Side-chain changes in a minibinder for a Rhodococcus forkhead-associated protein

Target, the forkhead-associated protein from Rhodococcus: MNLTDLPPREHLPGQRSGGDQRWPGPQLVVIRGPGPTKGVALPLDRDLTALGSHPDAEIVLRHGTVSRRHARIRRDGERYVVCDSGSLTGTYVNRLPVDCADLAAGDEIRIGVFRMLFQLPDAF

Starting minibinder: QSRRERIERAVREAEEKIKENLEFAASNAKGDPEEEEKEFRELLGLIEELLVARLGLSEEEQREHFKGMRRKLREDYEEALRQ

Computed backbone of the complex, before any changes:
């Protein structure tokens, strides 16, 4: 059995190569946010991922409640650590404001009006 | 540094840092009065929530410090909407 397959995709008829491409690794999934953002998956495919409203951020969260440089997620081996970058509205992990926190699968991160789940790949 | 001074400093820091966020909120909502009010209330609510959580503010401390902050932030938002 192929336990650690990339997310099911690609051998479905009519596959698309844009937009919906699943990232096979750790990600954030928006569970609440403005407009049609619910359900959007945001890959964590770098050692350092900046999140903010600045258009140059790796993850751009476009809303007035999000600071330009709001937070960053650092990968350190198998660990993921989220740190607040001096944001106006704070960075919350599981409903508590943090300066930095280790992330575990299923943790909820809140940045401004965005609530997101941290997901890790299956089959480790 | 006294507790009052820590609270007052945190409020002033929020007041200074918020202008960029208000400009963003105003540009998103300009021309739609319901959205203008929603954006402001969301931003204000999140700032108050963070201050309460980080400083452990009592209800009395919230009443003492938030009225002035809300007024100043509303004035700044109205100015941003005029831009």
């Amino acid at each position: 059995m192929n336990l650690t397959d990339l997310p099911p995709r690609e051998h479905l008829p009519g596959q698309r190569s844009g937009g919906d491409q699943r990232w096979p690794g750790p990600q954030l999934v928006v569970i609440r946010g403005p407009g049609p953002t619910k359900g959007v998956a945001l890959p964590l495919d770098r050692d350092l991922t900046a999140l903010g409203s600045h258009p140059d951020a790796e993850i751009v969260l476009r809303h007035g409640t999000v600071s330009r440089r709001h937070a960053r997620i650092r990968r350190d081996g198998e660990r993921y650590v989220v740190c607040d970058s001096g944001s106006l509205t704070g960075t919350y992990v599981n409903r508590l404001p943090v300066d930095c926190a280790d992330l575990a699968a299923g943790d909820e991160i809140r940045i401004g009006v965005f609530r997101m789940l941290f997901q890790l790949p299956d089959a480790f | 540094q006294s507790r009052r001074e820590r609270i007052e400093r945190a409020v002033r820091e929020a007041e200074e840092k918020i202008k960029e966020n208000l400009e963003f909120a105003a540009s998103n909502a300009k021309g739609d009065p319901e959205e203008e009010e929603k954006e402001f209330r969301e931003l204000l609510g999140l700032i108050e929530e963070l201050l309460v959580a980080r400083l452990g503010l009592s209800e009395e401390e919230q009443r003492e410090h938030f009225k002035g902050m809300r007024r100043k932030l509303r004035e700044d938002y109205e100015e941003a909407l005029r831009q």

All structures and binding outcomes here are a computer model's predictions, not measurements.

1. The first trial made the change E49L in helix 2 of the starting binder, where Glu49 formed a salt bridge with the target's Arg110. Binding-wise, the E49L variant was predicted to be severely impaired, and the start remained the working design. The model could not place the variant on the target with confidence. Leucine has no charge to offer an arginine, so losing the ion pair was the likely cause.

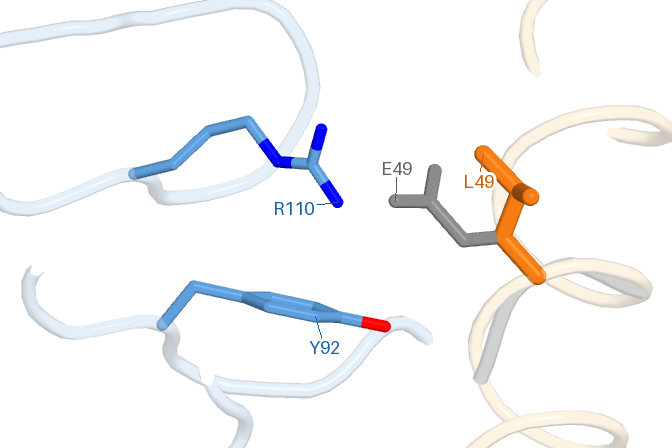
E49L overlaid on the earlier pose, with the old side chain in gray, the new one in orange, and target residues Tyr92 and Arg110 in blue. These views use one predicted model apiece and draw its polar contacts as dashes; a bond that most other predictions lack is treated as absent in the text.

2. L43N put a polar amide in place of a helix 2 leucine that rested against the target's Thr65. As a result of L43N, much of the predicted affinity was lost, and the change was dropped. No reliable bound arrangement emerged. Asparagine is close to leucine in size, which suggested that this site needed nonpolar surface as well as volume.

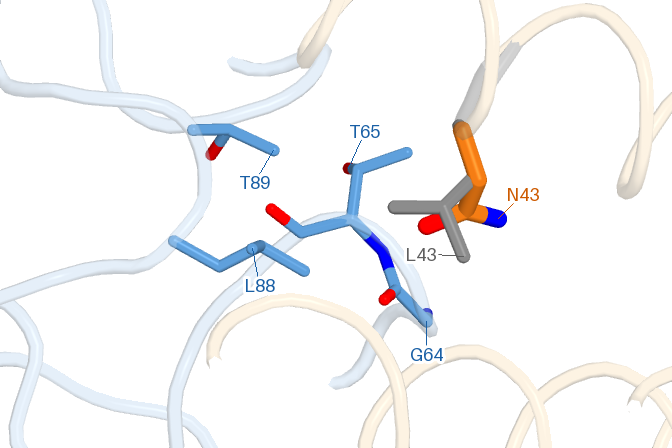
L43N overlaid on the earlier pose, near target residues Gly64, Thr65, Leu88 and Thr89.

3. L50I exchanged a helix 2 leucine, which lay against the target's Thr89, Gly90 and Tyr92, for its isomer. In silico, L50I lowered affinity sharply, and it was not kept. Ile50 retained only Thr89, and the binder's Ala53 left target Pro97, although its Phe24 and Glu39 gained packing on target Ser53 and His63, respectively. Isoleucine branches nearer the backbone and probably could not spread across the same surface.

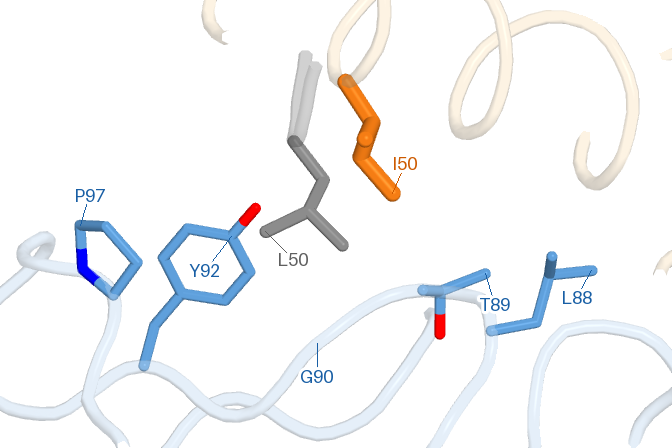
L50I with target residues Thr89, Gly90, Tyr92 and Pro97.

4. L46W enlarged a helix 2 residue that sat among the target's Thr65, Thr89 and Gly112. In modelled binding, the L46W variant was greatly impaired, so Leu46 stayed. The variant's position on the target was too uncertain for contacts to be read. A space that accommodated leucine plausibly had no room for a rigid indole ring.

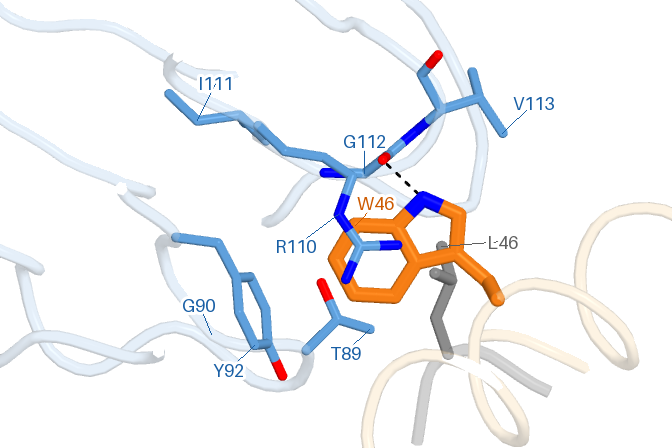
L46W with target residues including Thr89, Tyr92, Arg110 and Gly112.

5. E39M replaced a helix 2 glutamate that only grazed His63 and Gly64 in a target loop. With E39M, a great deal of predicted affinity was gained, and this variant became the working design. Met39 packed against both loop residues. In the binder's helix 1, Phe24 reached target Ser53, Ala25 met target Gly64, and Asn28 hydrogen-bonded to that glycine's backbone, while Glu20 lost its packing and salt bridge with target Arg68. A flexible nonpolar chain is cheaper to bury than a carboxylate, which may have let the loop settle against both helices.

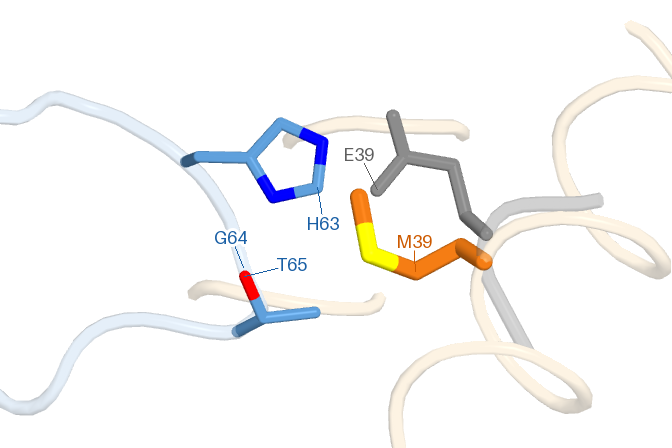
E39M beside target residues His63, Gly64 and Thr65.

6. Q1M altered the binder's first residue, a loop glutamine with no lasting contact to the target. The calculation indicated that Q1M should lower affinity, and it was set aside. Met1 made no stable contact either, so the interface did not explain this result.

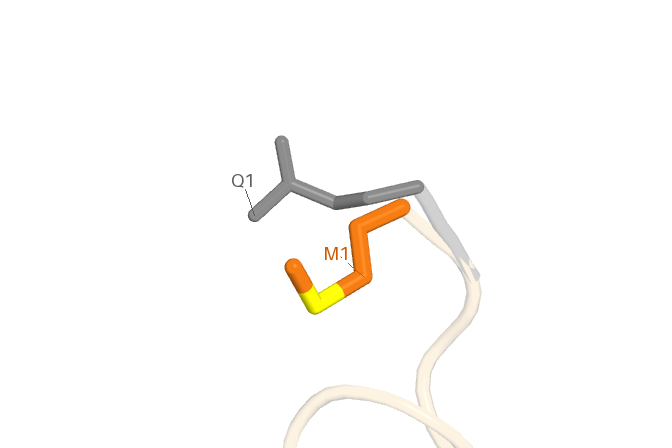
Q1M, with no target residue near enough to be drawn.

7. E20D shortened an acidic side chain in helix 1 that, in the working design, just brushed the target's Arg68. Binding-wise, the E20D variant was predicted to be essentially unchanged, and Glu20 was retained. Asp20 touched Arg68 just as lightly. With the charge preserved and the contact already marginal, there was apparently little to lose.

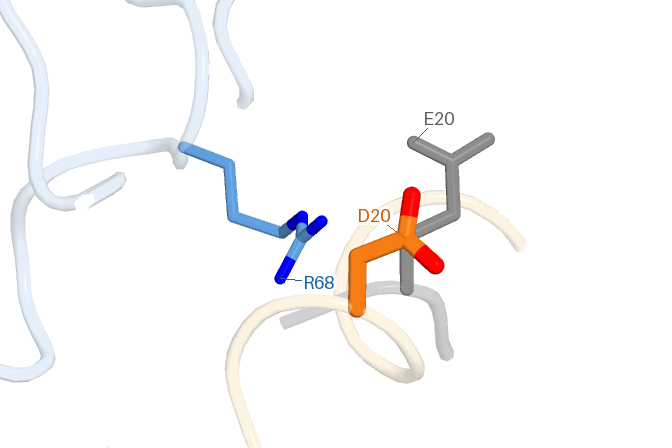
E20D next to the target's Arg68.

8. N21D turned a helix 1 amide, hydrogen-bonded to the backbone of the target's Gly64, into a carboxylate. As a result, predicted affinity fell steeply, and Asn21 stayed. Asp21 instead hydrogen-bonded to target Ser67 and packed on Ser67 and Leu88, while the binder's Phe24 lost target Arg62. Asparagine can donate a hydrogen bond to a backbone carbonyl and a charged aspartate cannot, a loss that the new contacts seemingly did not repay.

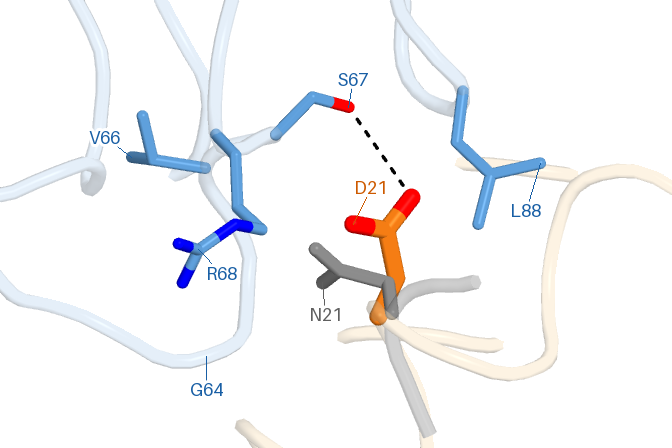
N21D among target residues Gly64, Val66, Ser67, Arg68 and Leu88.

9. E49R reversed the charge of the helix 2 glutamate paired with the target's Arg110. In silico, E49R lowered affinity, and it was not carried forward. The salt bridge disappeared, and Arg49 made only glancing contact with target Tyr92. Together with E49L, this pointed to a need for an acid here, though the contacts did not show why arginine cost less than leucine had.

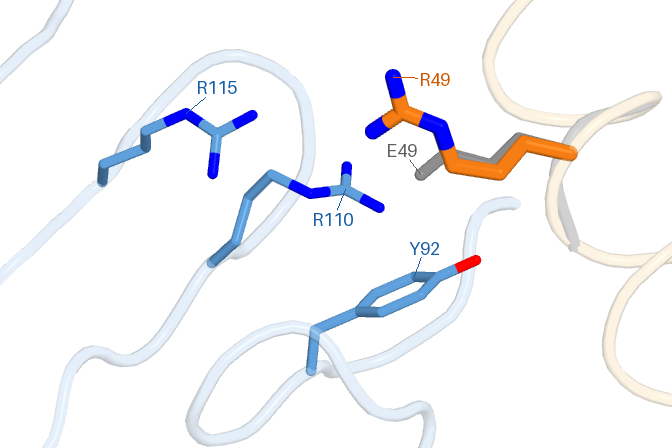
E49R with target residues Tyr92, Arg110 and Arg115.

10. E42Q neutralized a helix 2 glutamate in faint contact with the target's His63, Thr65 and Val113. Modelled binding of the E42Q variant was about the same, and the working design kept Glu42. Gln42 packed against Val113, while the binder's Lys17 slipped off target Leu88. The negative charge at this position therefore seemed dispensable.

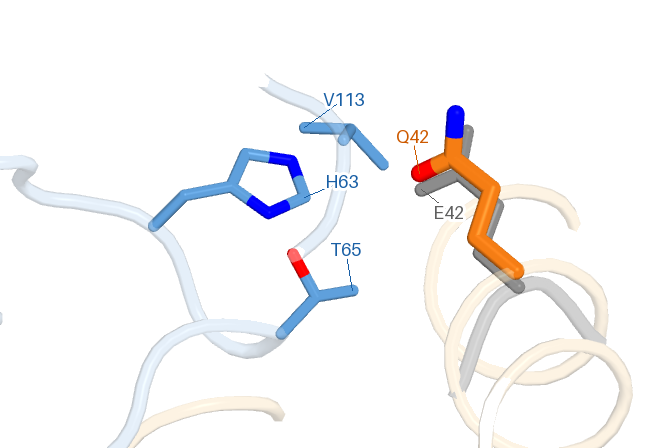
E42Q near target residues His63, Thr65 and Val113.

11. F24Y added a hydroxyl to the helix 1 ring that covered the target's Ser53, Arg62, His63 and Gly64. As a result of F24Y, predicted affinity was neither clearly gained nor lost, so Phe24 remained. Tyr24 kept all of these partners except Arg62. The aromatic ring common to both residues probably did most of the work.

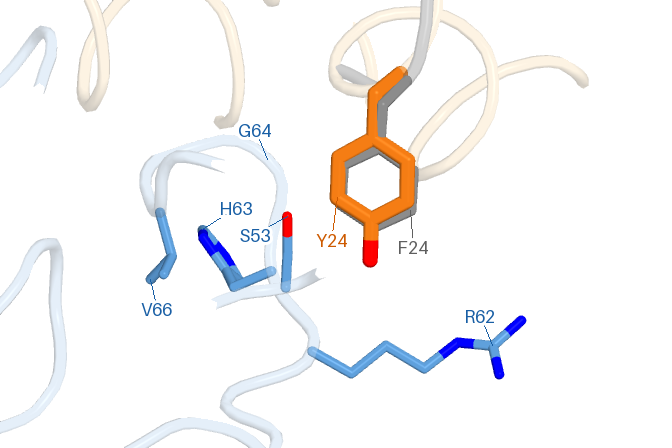
F24Y with target residues Ser53, Arg62, His63 and Gly64.

12. K17T replaced a helix 1 lysine that hydrogen-bonded to the backbone of the target's Gly86 and leaned on its Leu88. According to the model, K17T should reduce affinity greatly, and it was rejected. No trustworthy complex was obtained. Threonine was presumably too short to reach that backbone, and its branched side chain is also less suited to a helix.

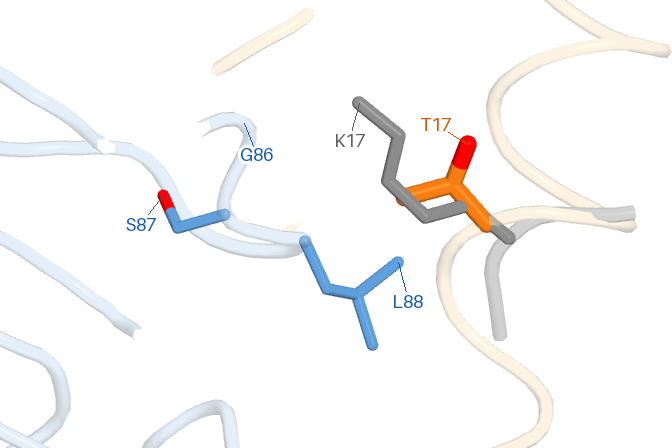
K17T overlaid on the earlier pose, by target residues Gly86, Ser87 and Leu88.

13. N21W placed a large aromatic group at the helix 1 position where asparagine bonded to the target's Gly64 backbone. Binding-wise, the N21W variant was computed to be badly impaired, and it was discarded. The model found no convincing placement for it. Read alongside N21D, this suggested that the site called for a side chain both compact and able to donate a hydrogen bond.

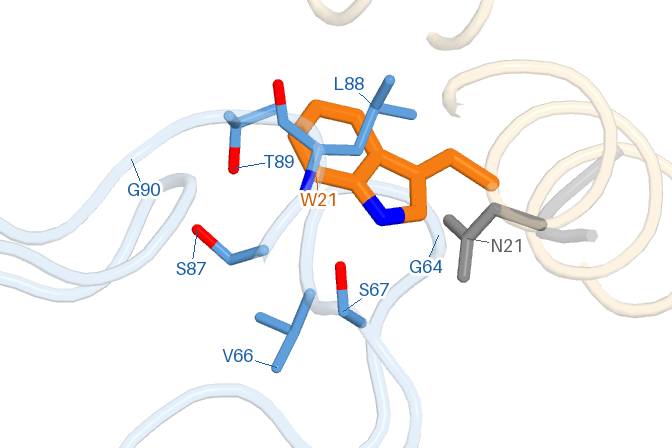
N21W overlaid on the earlier pose, among target residues including Gly64, Val66, Ser67 and Leu88.

14. A53Y enlarged a helix 2 alanine whose methyl group touched the target's Pro97. With A53Y, predicted affinity was lost, and Ala53 was retained. Tyr53 still lay against Pro97, and the binder's Leu50 now reached that proline too. The contacts thus did not account for the decline, although the larger ring may have been awkward to accommodate.

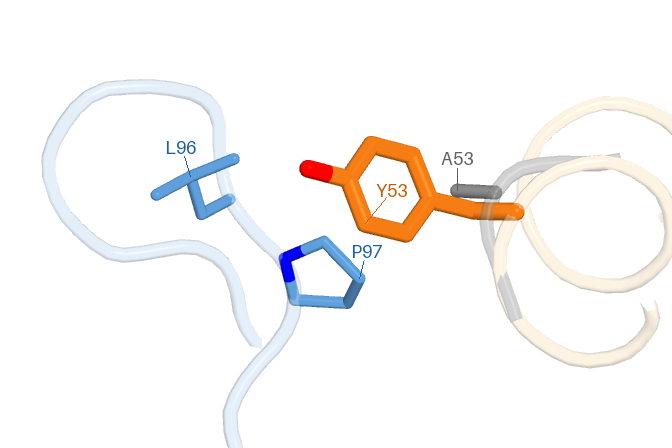
A53Y beside target residues Leu96 and Pro97.

15. E42W introduced tryptophan into helix 2 where glutamate skimmed the target's His63, Thr65 and Val113. In silico, E42W cut affinity drastically, and the working design stood. The variant had no dependable binding geometry. Since neutral glutamine had been tolerated here, excess bulk was a likelier cause than the missing charge.

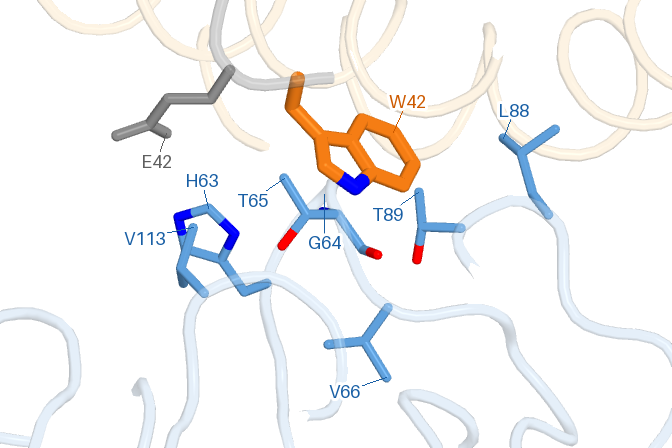
E42W overlaid on the earlier pose, with target residues including His63, Thr65 and Val113.

16. L43G removed the helix 2 side chain that pressed on the target's Thr65. Predicted binding of the L43G variant was heavily impaired, so Leu43 stayed. Gly43 scarcely reached Thr65. Over in the binder's helix 1, Asn21 lost its hydrogen bond to target Gly64, and Phe24 lost target Ser53 and His63. Missing nonpolar packing, as with L43N, was the probable cause, and glycine may also have loosened the helix.

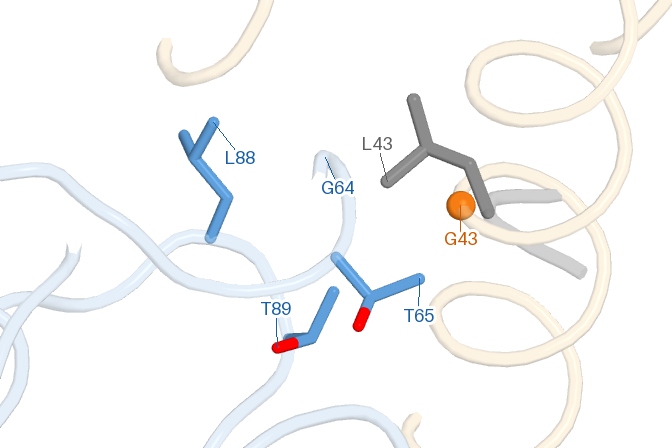
L43G near target residues Gly64, Thr65, Leu88 and Thr89.

17. L50Y substituted an aromatic ring for the helix 2 leucine lying over the target's Thr89, Gly90 and Tyr92. As a result of L50Y, computed affinity hardly moved, and Leu50 was kept. Tyr50 held those contacts and added target Leu88 and Pro97, but the binder's Lys17, Phe24 and Ala25 lost their packing on target Leu88, Ser53 and Gly64, respectively. Tyrosine covered the patch where isoleucine had not, yet its gains may have been offset along helix 1.

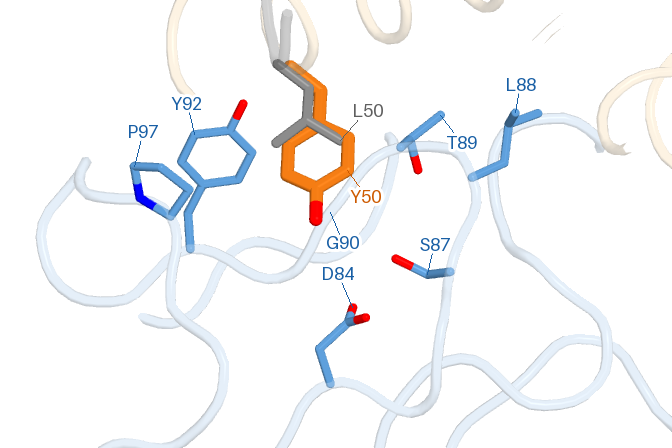
L50Y with target residues Leu88, Thr89, Gly90, Tyr92 and Pro97.

18. N28L put a nonpolar side chain in place of the helix 1 asparagine that hydrogen-bonded to the target's Gly64 backbone. In silico, N28L raised affinity, and the variant became the working design. Leu28 gave up the hydrogen bond and packed against target Arg62 and His63. The binder's Glu20 regained its salt bridge with target Arg68, while its Met39 and Leu50 lost packing on target Gly64 and Tyr92, respectively. Covering the nonpolar parts of the Arg62 and His63 side chains was perhaps worth more than the polar contact it replaced.

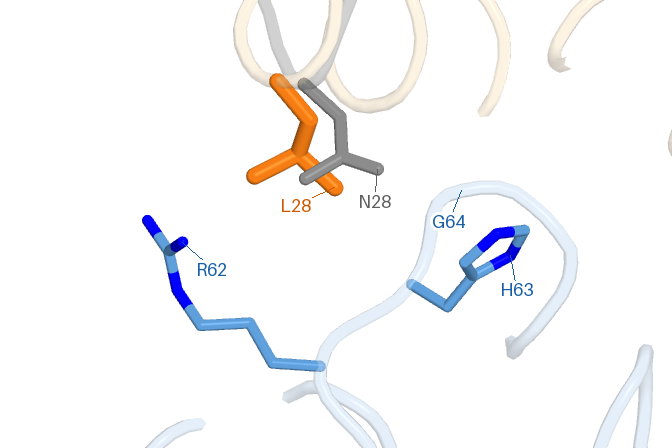
N28L beside target residues Arg62, His63 and Gly64.

The best design overall carried E39M and N28L. Its interface was modelled with confidence, and its predicted binding was far better than that of the start.

Final sequence: QSRRERIERAVREAEEKIKENLEFAASLAKGDPEEEEKMFRELLGLIEELLVARLGLSEEEQREHFKGMRRKLREDYEEALRQ

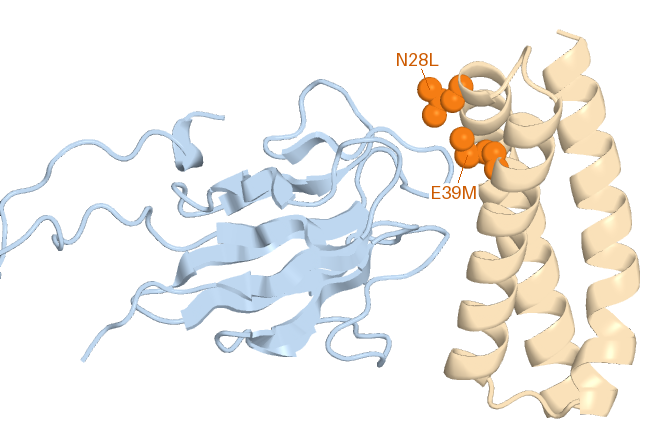
The whole final complex, with the target in pale blue, the binder in pale orange, and the side chains changed by E39M and N28L as orange spheres.

Taken together, the predictions favored nonpolar cover for the target loop from Arg62 to Thr65, supplied by the binder's Met39, Leu28 and Leu43 and by either phenylalanine or tyrosine at position 24. Around the target's Thr89, they favored leucine at binder position 46 and leucine or tyrosine at 50. They also favored specific polar anchors on the binder: the long Lys17 reaching the target's Gly86 backbone, the small amide of Asn21 bonding to its Gly64 and Val66 backbone, and the acidic Glu49 facing its Arg110. Binder position 20 accepted either acid, and 42 accepted glutamate or glutamine.

The predictions disfavored large rings where the binder had smaller residues, namely tryptophan at 21, 42 or 46 and tyrosine at 53. They also weighed against threonine at 17, isoleucine at 50, an acid at 21, a polar or absent side chain at 43, loss of the acid at 49 and, for no evident reason, methionine at 1. The preferred binder kept its polar anchors and placed medium-sized nonpolar side chains around the target's His63.